# A nanobody against cyclohexyl-isocyanide hydratase

The target is cyclohexyl-isocyanide hydratase from the Terrabacteria group.

Target sequence: MDIRRLTSEDAVSYRALRLRSLQENPEAFLVTYDSEVSKPIEEIQHKLQPSSKRFTLGCFDKQELVGMVTFVREQHLKTIHKGNIYAMYVSPSCRGQKIGKALMKELVQRASVLEGLEQIGLTVISENRAAKQLYISLGFTVCGLEKNALKYEGQYWDEEKMVLELD

Starting nanobody, numbered sequentially like the target: EVQLVESGGGLVQPGGSLRLSCAASGRDVDLSDIGWFRQAPGKGRELVASISGFDGRTYYPDSVEGRFTISRDNAKRMVYLQMNSLRAEDTAVYYCAAESVDDIEGNFVYWGQGTQVTVSS

In silico complex, binder last:
Amino acid sequence: MDIRRLTSEDAVSYRALRLRSLQENPEAFLVTYDSEVSKPIEEIQHKLQPSSKRFTLGCFDKQELVGMVTFVREQHLKTIHKGNIYAMYVSPSCRGQKIGKALMKELVQRASVLEGLEQIGLTVISENRAAKQLYISLGFTVCGLEKNALKYEGQYWDEEKMVLELD
Amino acid sequence: EVQLVESGGGLVQPGGSLRLSCAASGRDVDLSDIGWFRQAPGKGRELVASISGFDGRTYYPDSVEGRFTISRDNAKRMVYLQMNSLRAEDTAVYYCAAESVDDIEGNFVYWGQGTQVTVSS
């Protein structure tokens, strides 16, 4: 298992894993499968290129991308002390190997050295107890609840906002 | 609300050059990533250049790298696409597009009306 930053060369692997995540857990992500499958590959390559505001980590098992997570820095002057995590996903075949925790630890470590960053935020579906336990174990705390935050196929999900304060 | 208006399209011979302009206005548009997309008849849109609103880094796919250059002038609120060594396959409607500063996924959500570029002898 190897964790590294993805680049534009990883765009095909990234899309494949992203689409799998949207098929398995459409309620966990704001983006839909249909919108992601239709996205030009060059747009994904742009998203993955080196950037001071965004990075995506991937976990590889024998050259197969099996897990991912993305960090994005906020851009406004009054919020640039904050960043957010999204698109956290681990392939079902690799669960139980603590890949999610390893990805999150690596992300927090890399984000902690960014100048001026003080907080890392994320949202999680309230019913996703495994993800919440993972984030709590890393020091995240719940700071908000949005009831009926997502509606998909006639069903509703609440979202919780969680924050990690950096020292 | 971000508004984008393209100009500079037209008819050009193969091997020629053309410069597209995008007037970008609205809240926080100077912080947004801006991209140029094109769409040929019967085809989907493809990104041909982008420039980061955060650090000014640019990206080009292989099909146009070395021929197209995106640049940005935040004081004038303009984004430019310099297109050199044009080929018939560059014929398309060209769109300027902007990412919302609040869009965590990095999607381009604001779009201009497009400007036609035709490369023909």
């Amino acid at each position: 298992m190897d964790i590294r930053r993805l680049t534009s060369e990883d765009a095909v692997s990234y899309r494949a894993l992203r689409l799998r995540s949207l098929q398995e857990n459409p309620e966990a992500f704001l983006v839909t499968y249909d919108s992601e499958v239709s996205k030009p590959i060059e747009e994904i390559q742009h998203k993955l290129q080196p950037s001071s505001k965004r990075f995506t980590l991937g976990c590889f098992d024998k050259q197969e991308l099996v897990g991912m997570v993305t960090f994005v820095r906020e851009q406004h002057l009054k919020t640039i002390h904050k960043g957010n995590i999204y698109a956290m996903y681990v392939s079902p075949s690799c669960r139980g190997q603590k890949i999610g925790k390893a990805l999150m630890k690596e992300l927090v470590q890399r984000a902690s050295v960014l100048e001026g960053l003080e907080q890392i935020g994320l949202t999680v579906i309230s019913e996703n107890r495994a993800a919440k336990q993972l984030y709590i174990s890393l020091g995240f705390t719940v700071c908000g609840l949005e009831k009926n935050a997502l509606k998909y196929e006639g069903q509703y999900w609440d979202e919780e906002k969680m924050v990690l304060e950096l020292d | 609300e971000v508004q984008l208006v393209e100009s500079g399209g037209g008819l050009v011979q193969p091997g020629g050059s053309l410069r597209l302009s995008c007037a970008a206005s609205g809240r926080d548009v100077d912080l947004s990533d801006i991209g140029w997309f094109r769409q040929a008849p019967g085809k989907g849109r493809e990104l041909v250049a982008s420039i980061s609103g955060f650090d000014g880094r640019t990206y080009y796919p292989d099909s146009v790298e070395g021929r197209f250059t995106i640049s940005r002038d935040n004081a004038k609120r303009m984004v430019y696409l310099q297109m050199n060594s044009l080929r018939a396959e560059d014929t398309a409607v060209y769109y300027c597009a902007a990412e919302s500063v609040d869009d965590i996924e990095g999607n381009f959500v604001y779009w201009g009306q497009g400007t036609q570029v035709t490369v023909s002898s």

All structures and binding outcomes here come from computed predictions, not measurements.

## CDR2 and the target's loops and helices

The p.Phe54Arg variant is predicted to bind better than the starting design, the initial reference. In CDR2, Phe54 lies against target Ser52, Lys53, Gln75 and Ile80. Arginine keeps the packing on Gln75 and Ile80 and adds a hydrogen bond to the Gln75 backbone, while binder Asp33 and Asp55 also gain contacts. A long side chain with a donor at its tip seems to suit this partly polar site. The variant becomes the reference.

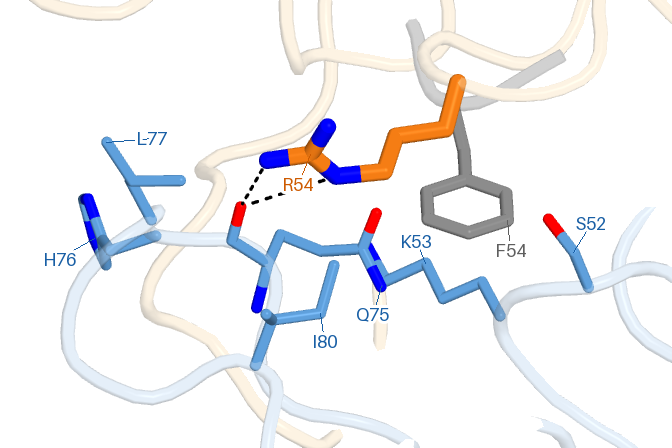
The p.Phe54Arg replacement near target Ser52, Lys53, Gln75 and Ile80, with the old side chain gray, the new one orange and target residues blue. Here and below, any dashes link polar atoms that lie close in one sampled model; the text counts only contacts that most of the models share.

The p.Tyr59His/p.Phe108Tyr change sharply decreases predicted affinity. In the reference, Tyr59 of CDR2 hydrogen-bonds to target Gln45 and rests on Gln45, His46 and Gln49, while Phe108 of CDR3 covers target Glu43 and His46. The variant cannot be placed reliably, and the pair does not show how much each replacement costs.

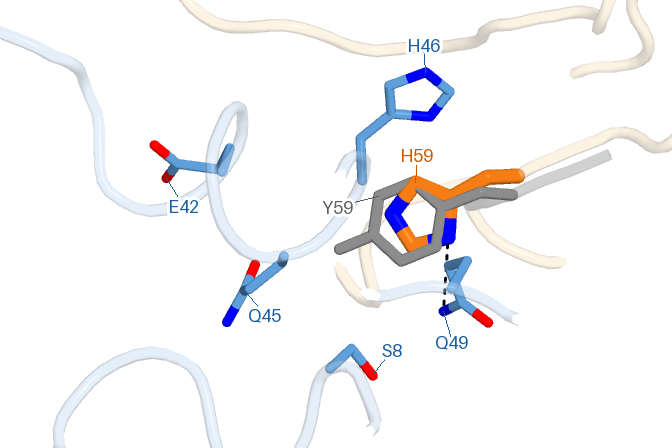
The p.Tyr59His replacement near target Gln45, His46 and Gln49.

## CDR3 across strands and helix

Introduced into this binder, p.Glu99Asp/p.Ile104Leu is a predicted improvement. The shorter Asp99 keeps the salt bridge to target Lys53 but loses a hydrogen bond to His46. Leu104 retains isoleucine's packing on target strand residues Val72 and Tyr86, reaches Asn84 as well, and forms hydrogen bonds from its backbone to target Arg54 and Tyr86. Leucine may fit the strands better, although neither replacement is tested alone. Both enter the reference.

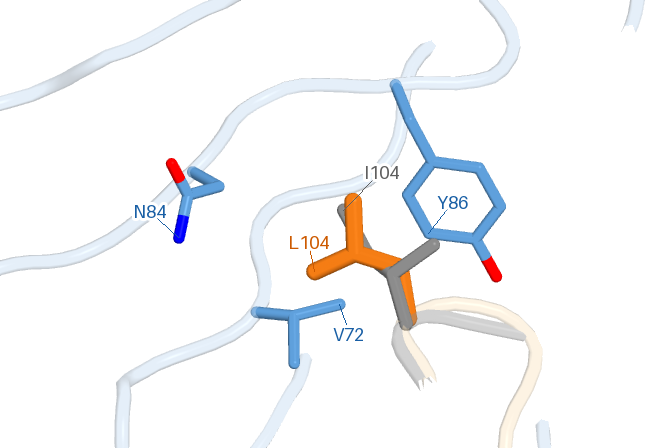
The p.Ile104Leu replacement near target Val72, Asn84 and Tyr86.

With p.Phe108Tyr introduced alone, predicted affinity falls. The ring still meets target Glu43 but leaves His46. Binder Asp33 also loses its hold on His46, and binder Val101 its packing on target Gln75. The added hydroxyl apparently shifts the ring and unsettles other contacts, so Phe108 stays.

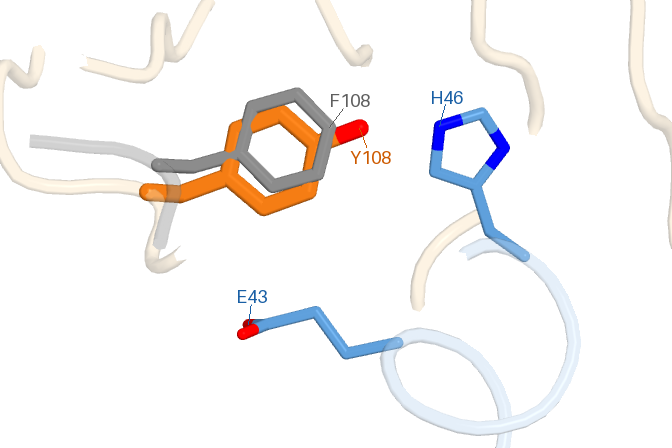
The p.Phe108Tyr replacement near target Glu43 and His46.

## Polar contacts of CDR2 and CDR3

Set against the reference, the predicted affinity of p.Arg54Gln comes out behind. Binder Arg54 now hydrogen-bonds to both the side chain and backbone of target Gln75, and lies on Ile80. Glutamine keeps only the side-chain bond, and binder Asp55 stops packing on target Ser52. Polarity alone seems insufficient without arginine's reach.

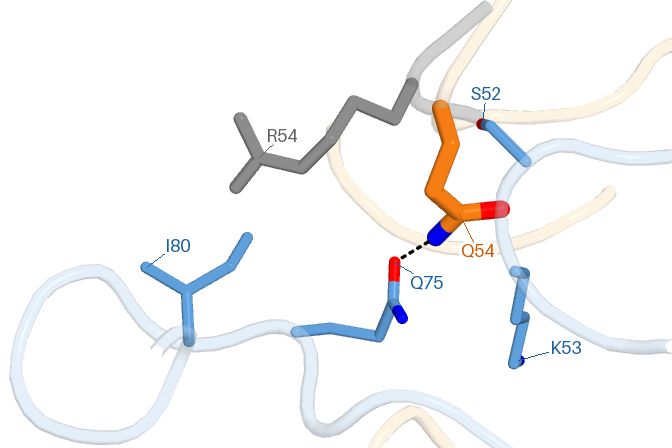
The p.Arg54Gln replacement near target Gln75 and Ile80.

The p.Ser50Arg variant is predicted to bind far worse than the reference. Ser50, in CDR2, sits against target His46 and hydrogen-bonds to it. With arginine, no dependable model of the complex emerges. A large cation probably finds too little room where several binder residues already surround this histidine.

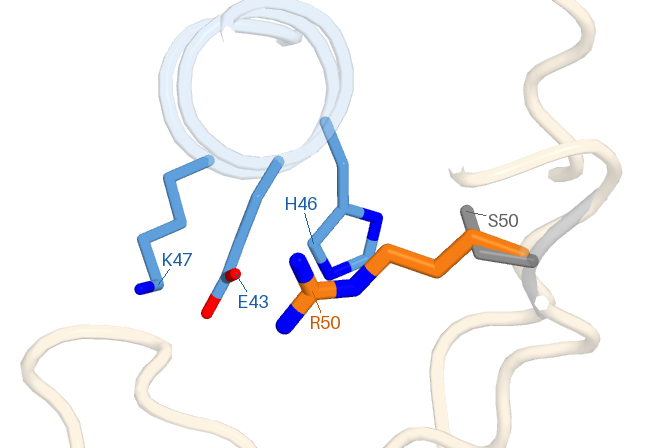
The p.Ser50Arg variant laid onto the reference pose, near target Glu43, His46 and Lys47.

The CDR3 change p.Asp99Tyr/p.Asp102Gln greatly decreases expected affinity. Binder Asp99 pairs with target Lys53, and Asp102 hydrogen-bonds to target His76. The variant's position on the target is uncertain. Tyrosine cannot form the salt bridge that both glutamate and aspartate make at position 99, a plausible cost, but the replacement at 102 may also contribute.

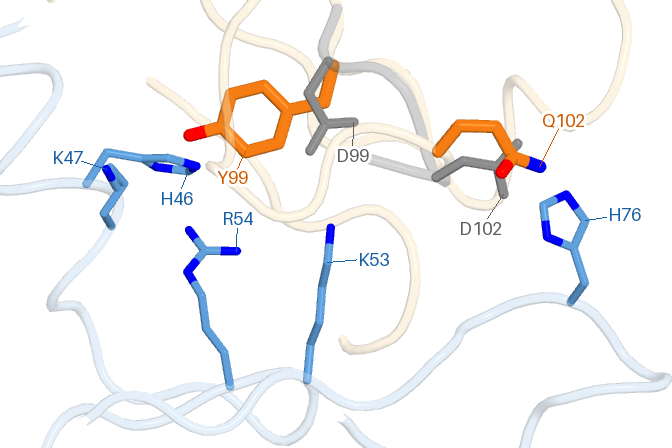
The p.Asp99Tyr/p.Asp102Gln replacements near target His46, Lys53 and His76.

In the predictions, p.Arg54Tyr/p.Asp103Glu is a major setback for binding. It removes the arginine that engages target Gln75 and Ile80 and lengthens a CDR3 aspartate that only grazes target Arg54. No trustworthy arrangement is found. Losing the arginine may matter, but phenylalanine does give a modelled complex at that position, so the ring alone is an incomplete explanation.

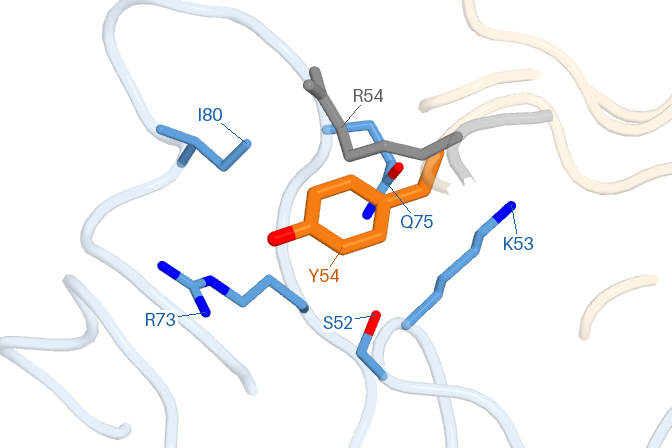
The p.Arg54Tyr replacement near target Lys53, Gln75 and Ile80.

With p.Arg57Asn introduced into CDR2, computed affinity rises. Arg57 donates a hydrogen bond to the backbone of target Pro50, whereas asparagine hardly reaches that residue, and binder Asp55 loses its packing on target Ser52. These contacts do not explain the gain. Removing a positive charge near a loop that carries target Lys53 is one possible reason. Asn57 joins the reference.

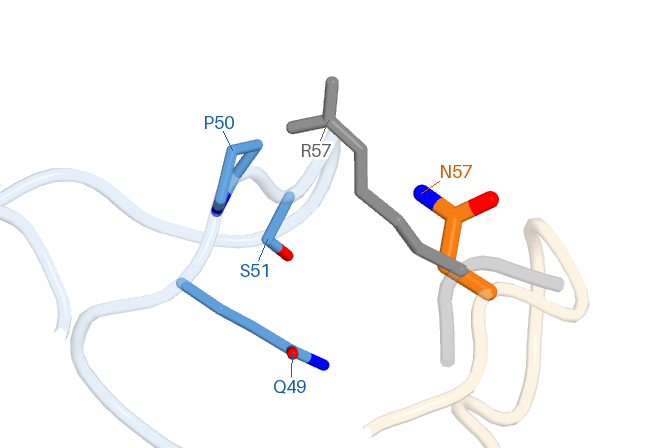
The p.Arg57Asn replacement near target Gln49, Pro50 and Ser51.

## The strand patch and the His76 loop

The modelled affinity of p.Leu104Thr comes out far behind that of the reference. Threonine keeps only the packing on target Tyr86, giving up Val72, Asn84 and the backbone hydrogen bonds. Binder Glu105 trades a backbone hydrogen bond to target Lys47 for a salt bridge, while binder Leu31 and Pro61 leave target His76 and Glu42, respectively. Unlike leucine or isoleucine, the small, polar threonine appears unable to span the strand patch.

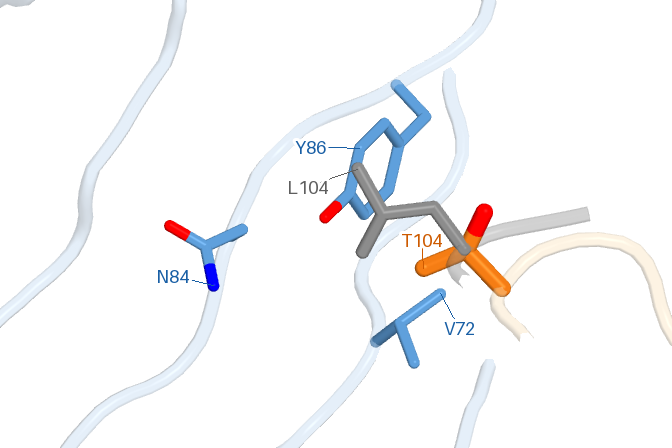
The p.Leu104Thr replacement near target Val72, Asn84 and Tyr86.

Compared with the reference, p.Asp28Thr is judged far worse in predicted binding. Asp28, in CDR1, lies against target His76, and threonine makes only a glancing contact. So small a change hardly accounts for the size of the loss, though the missing negative charge may play a part.

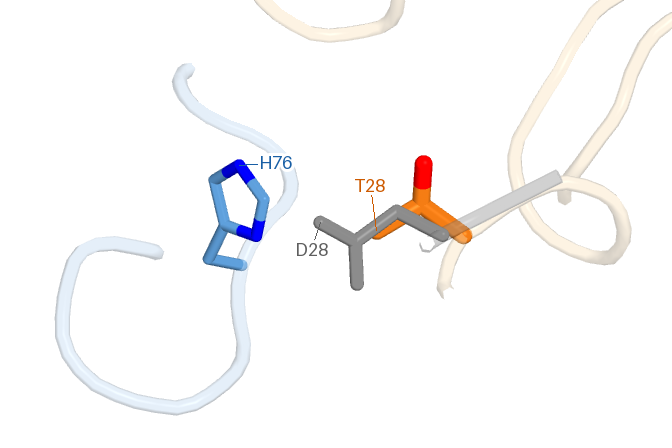
The p.Asp28Thr replacement near target His76.

The p.Glu105Trp/p.Phe108Tyr change steeply lowers the binder's predicted affinity. In CDR3, Glu105 forms a salt bridge with target Arg18, rests on Val31 and Tyr86, and bonds through its backbone to Lys47, despite lying near the like-charged Glu36. The variant has no well-defined placement. Tyr108 is already unfavorable alone, and the deeper loss suggests that exchanging the acid for a bulky ring adds a further cost.

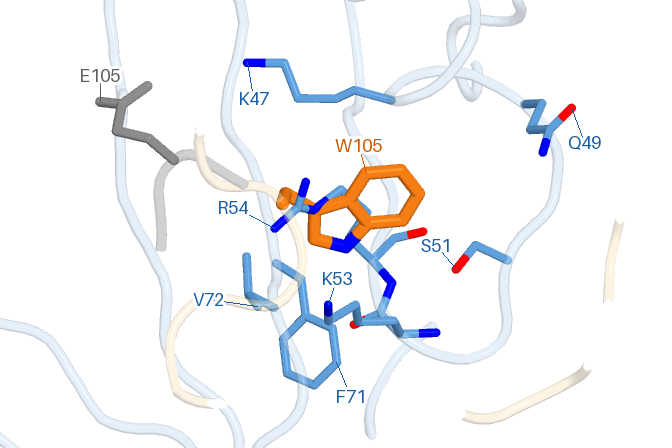
The p.Glu105Trp replacement, with the variant laid onto the reference pose, near target Lys47, Lys53, Arg54 and Val72.

## The Ser52 loop and its surroundings

Introduced into CDR2, p.Asp55Ser is a large predicted setback. Asp55 hydrogen-bonds to both the backbone and side chain of target Ser52. The shorter serine scarcely reaches it, and binder Leu31 loses contact with target His76. The carboxylate seems to anchor this loop in a way a hydroxyl cannot.

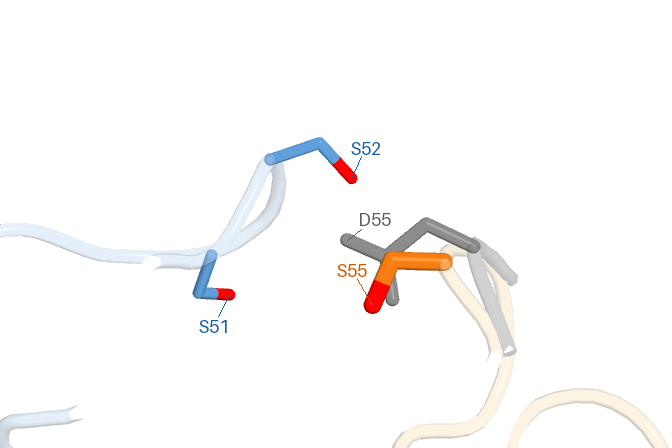
The p.Asp55Ser replacement near target Ser51 and Ser52.

With p.Leu31Ile/p.Gly106Leu introduced, expected affinity drops. In CDR1, residue 31 moves from target His76 to Gln75. In CDR3, Gly106 only brushes target Lys47 and Arg54, whereas leucine presses on Lys53, Arg54 and Val72. Binder Asp33 gains a salt bridge to target Arg54, but binder Leu104 loses its backbone bond to that residue and its packing on Val72. The new leucine may displace Leu104, although the two replacements cannot be separated.

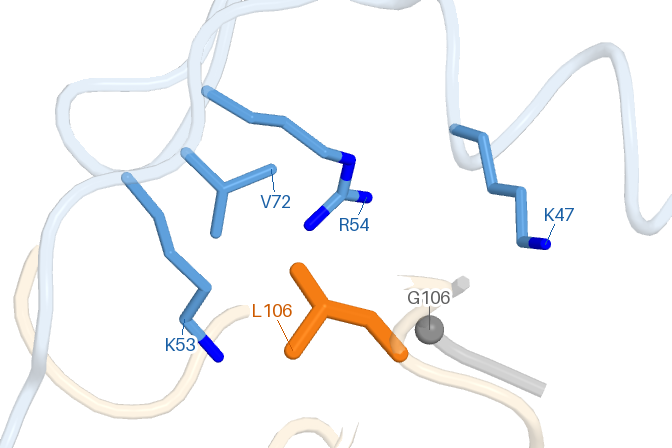
The p.Gly106Leu replacement near target Lys47, Lys53, Arg54 and Val72.

Set against the reference, p.Asp55Gln comes out far behind in predicted affinity. Glutamine packs on target Ser52 and bonds to its side chain, but misses its backbone. A new salt bridge from binder Glu105 to target Lys47 does not compensate. Since both a shorter and a longer neutral residue fare badly, aspartate's length, charge or both appear to matter.

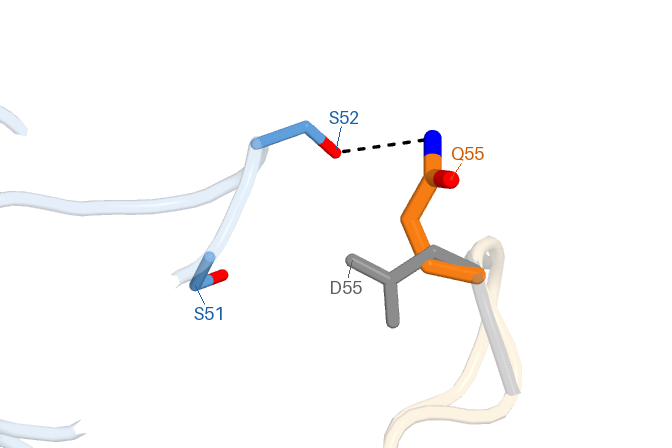
The p.Asp55Gln replacement near target Ser51 and Ser52.

## The interface as a whole

The best design carries p.Phe54Arg/p.Arg57Asn/p.Glu99Asp/p.Ile104Leu. It is predicted to bind far better than the start, with moderate confidence in the modelled interface.

Its sequence: EVQLVESGGGLVQPGGSLRLSCAASGRDVDLSDIGWFRQAPGKGRELVASISGRDGNTYYPDSVEGRFTISRDNAKRMVYLQMNSLRAEDTAVYYCAADSVDDLEGNFVYWGQGTQVTVSS

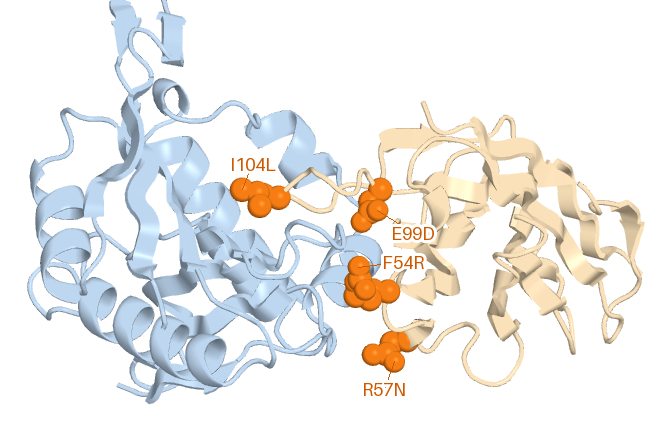
The whole final complex, with the target pale blue, the binder pale orange and side chains that differ from the start as orange spheres.

The predictions favor a binder that surrounds target His46, with a small Ser50 and a hydroxyl-free Phe108 alongside Asp33, Leu47 and Tyr59. They favor a sizeable aliphatic residue at binder position 104, here leucine, across target Val72, Asn84 and Tyr86. In CDR2, they prefer arginine at 54 to reach target Gln75 and Ile80, aspartate at 55 to hold target Ser52, and asparagine over arginine at 57. Aspartate is also preferred at binder 28, beside target His76. Paired replacements give less direct support for acids at binder 99 and 105, facing target Lys53 and Arg18.

The changes to avoid in these models are neutralizing those acids, shrinking residue 104, making residue 108 a tyrosine, and adding bulk at 50 or, less certainly, at 106.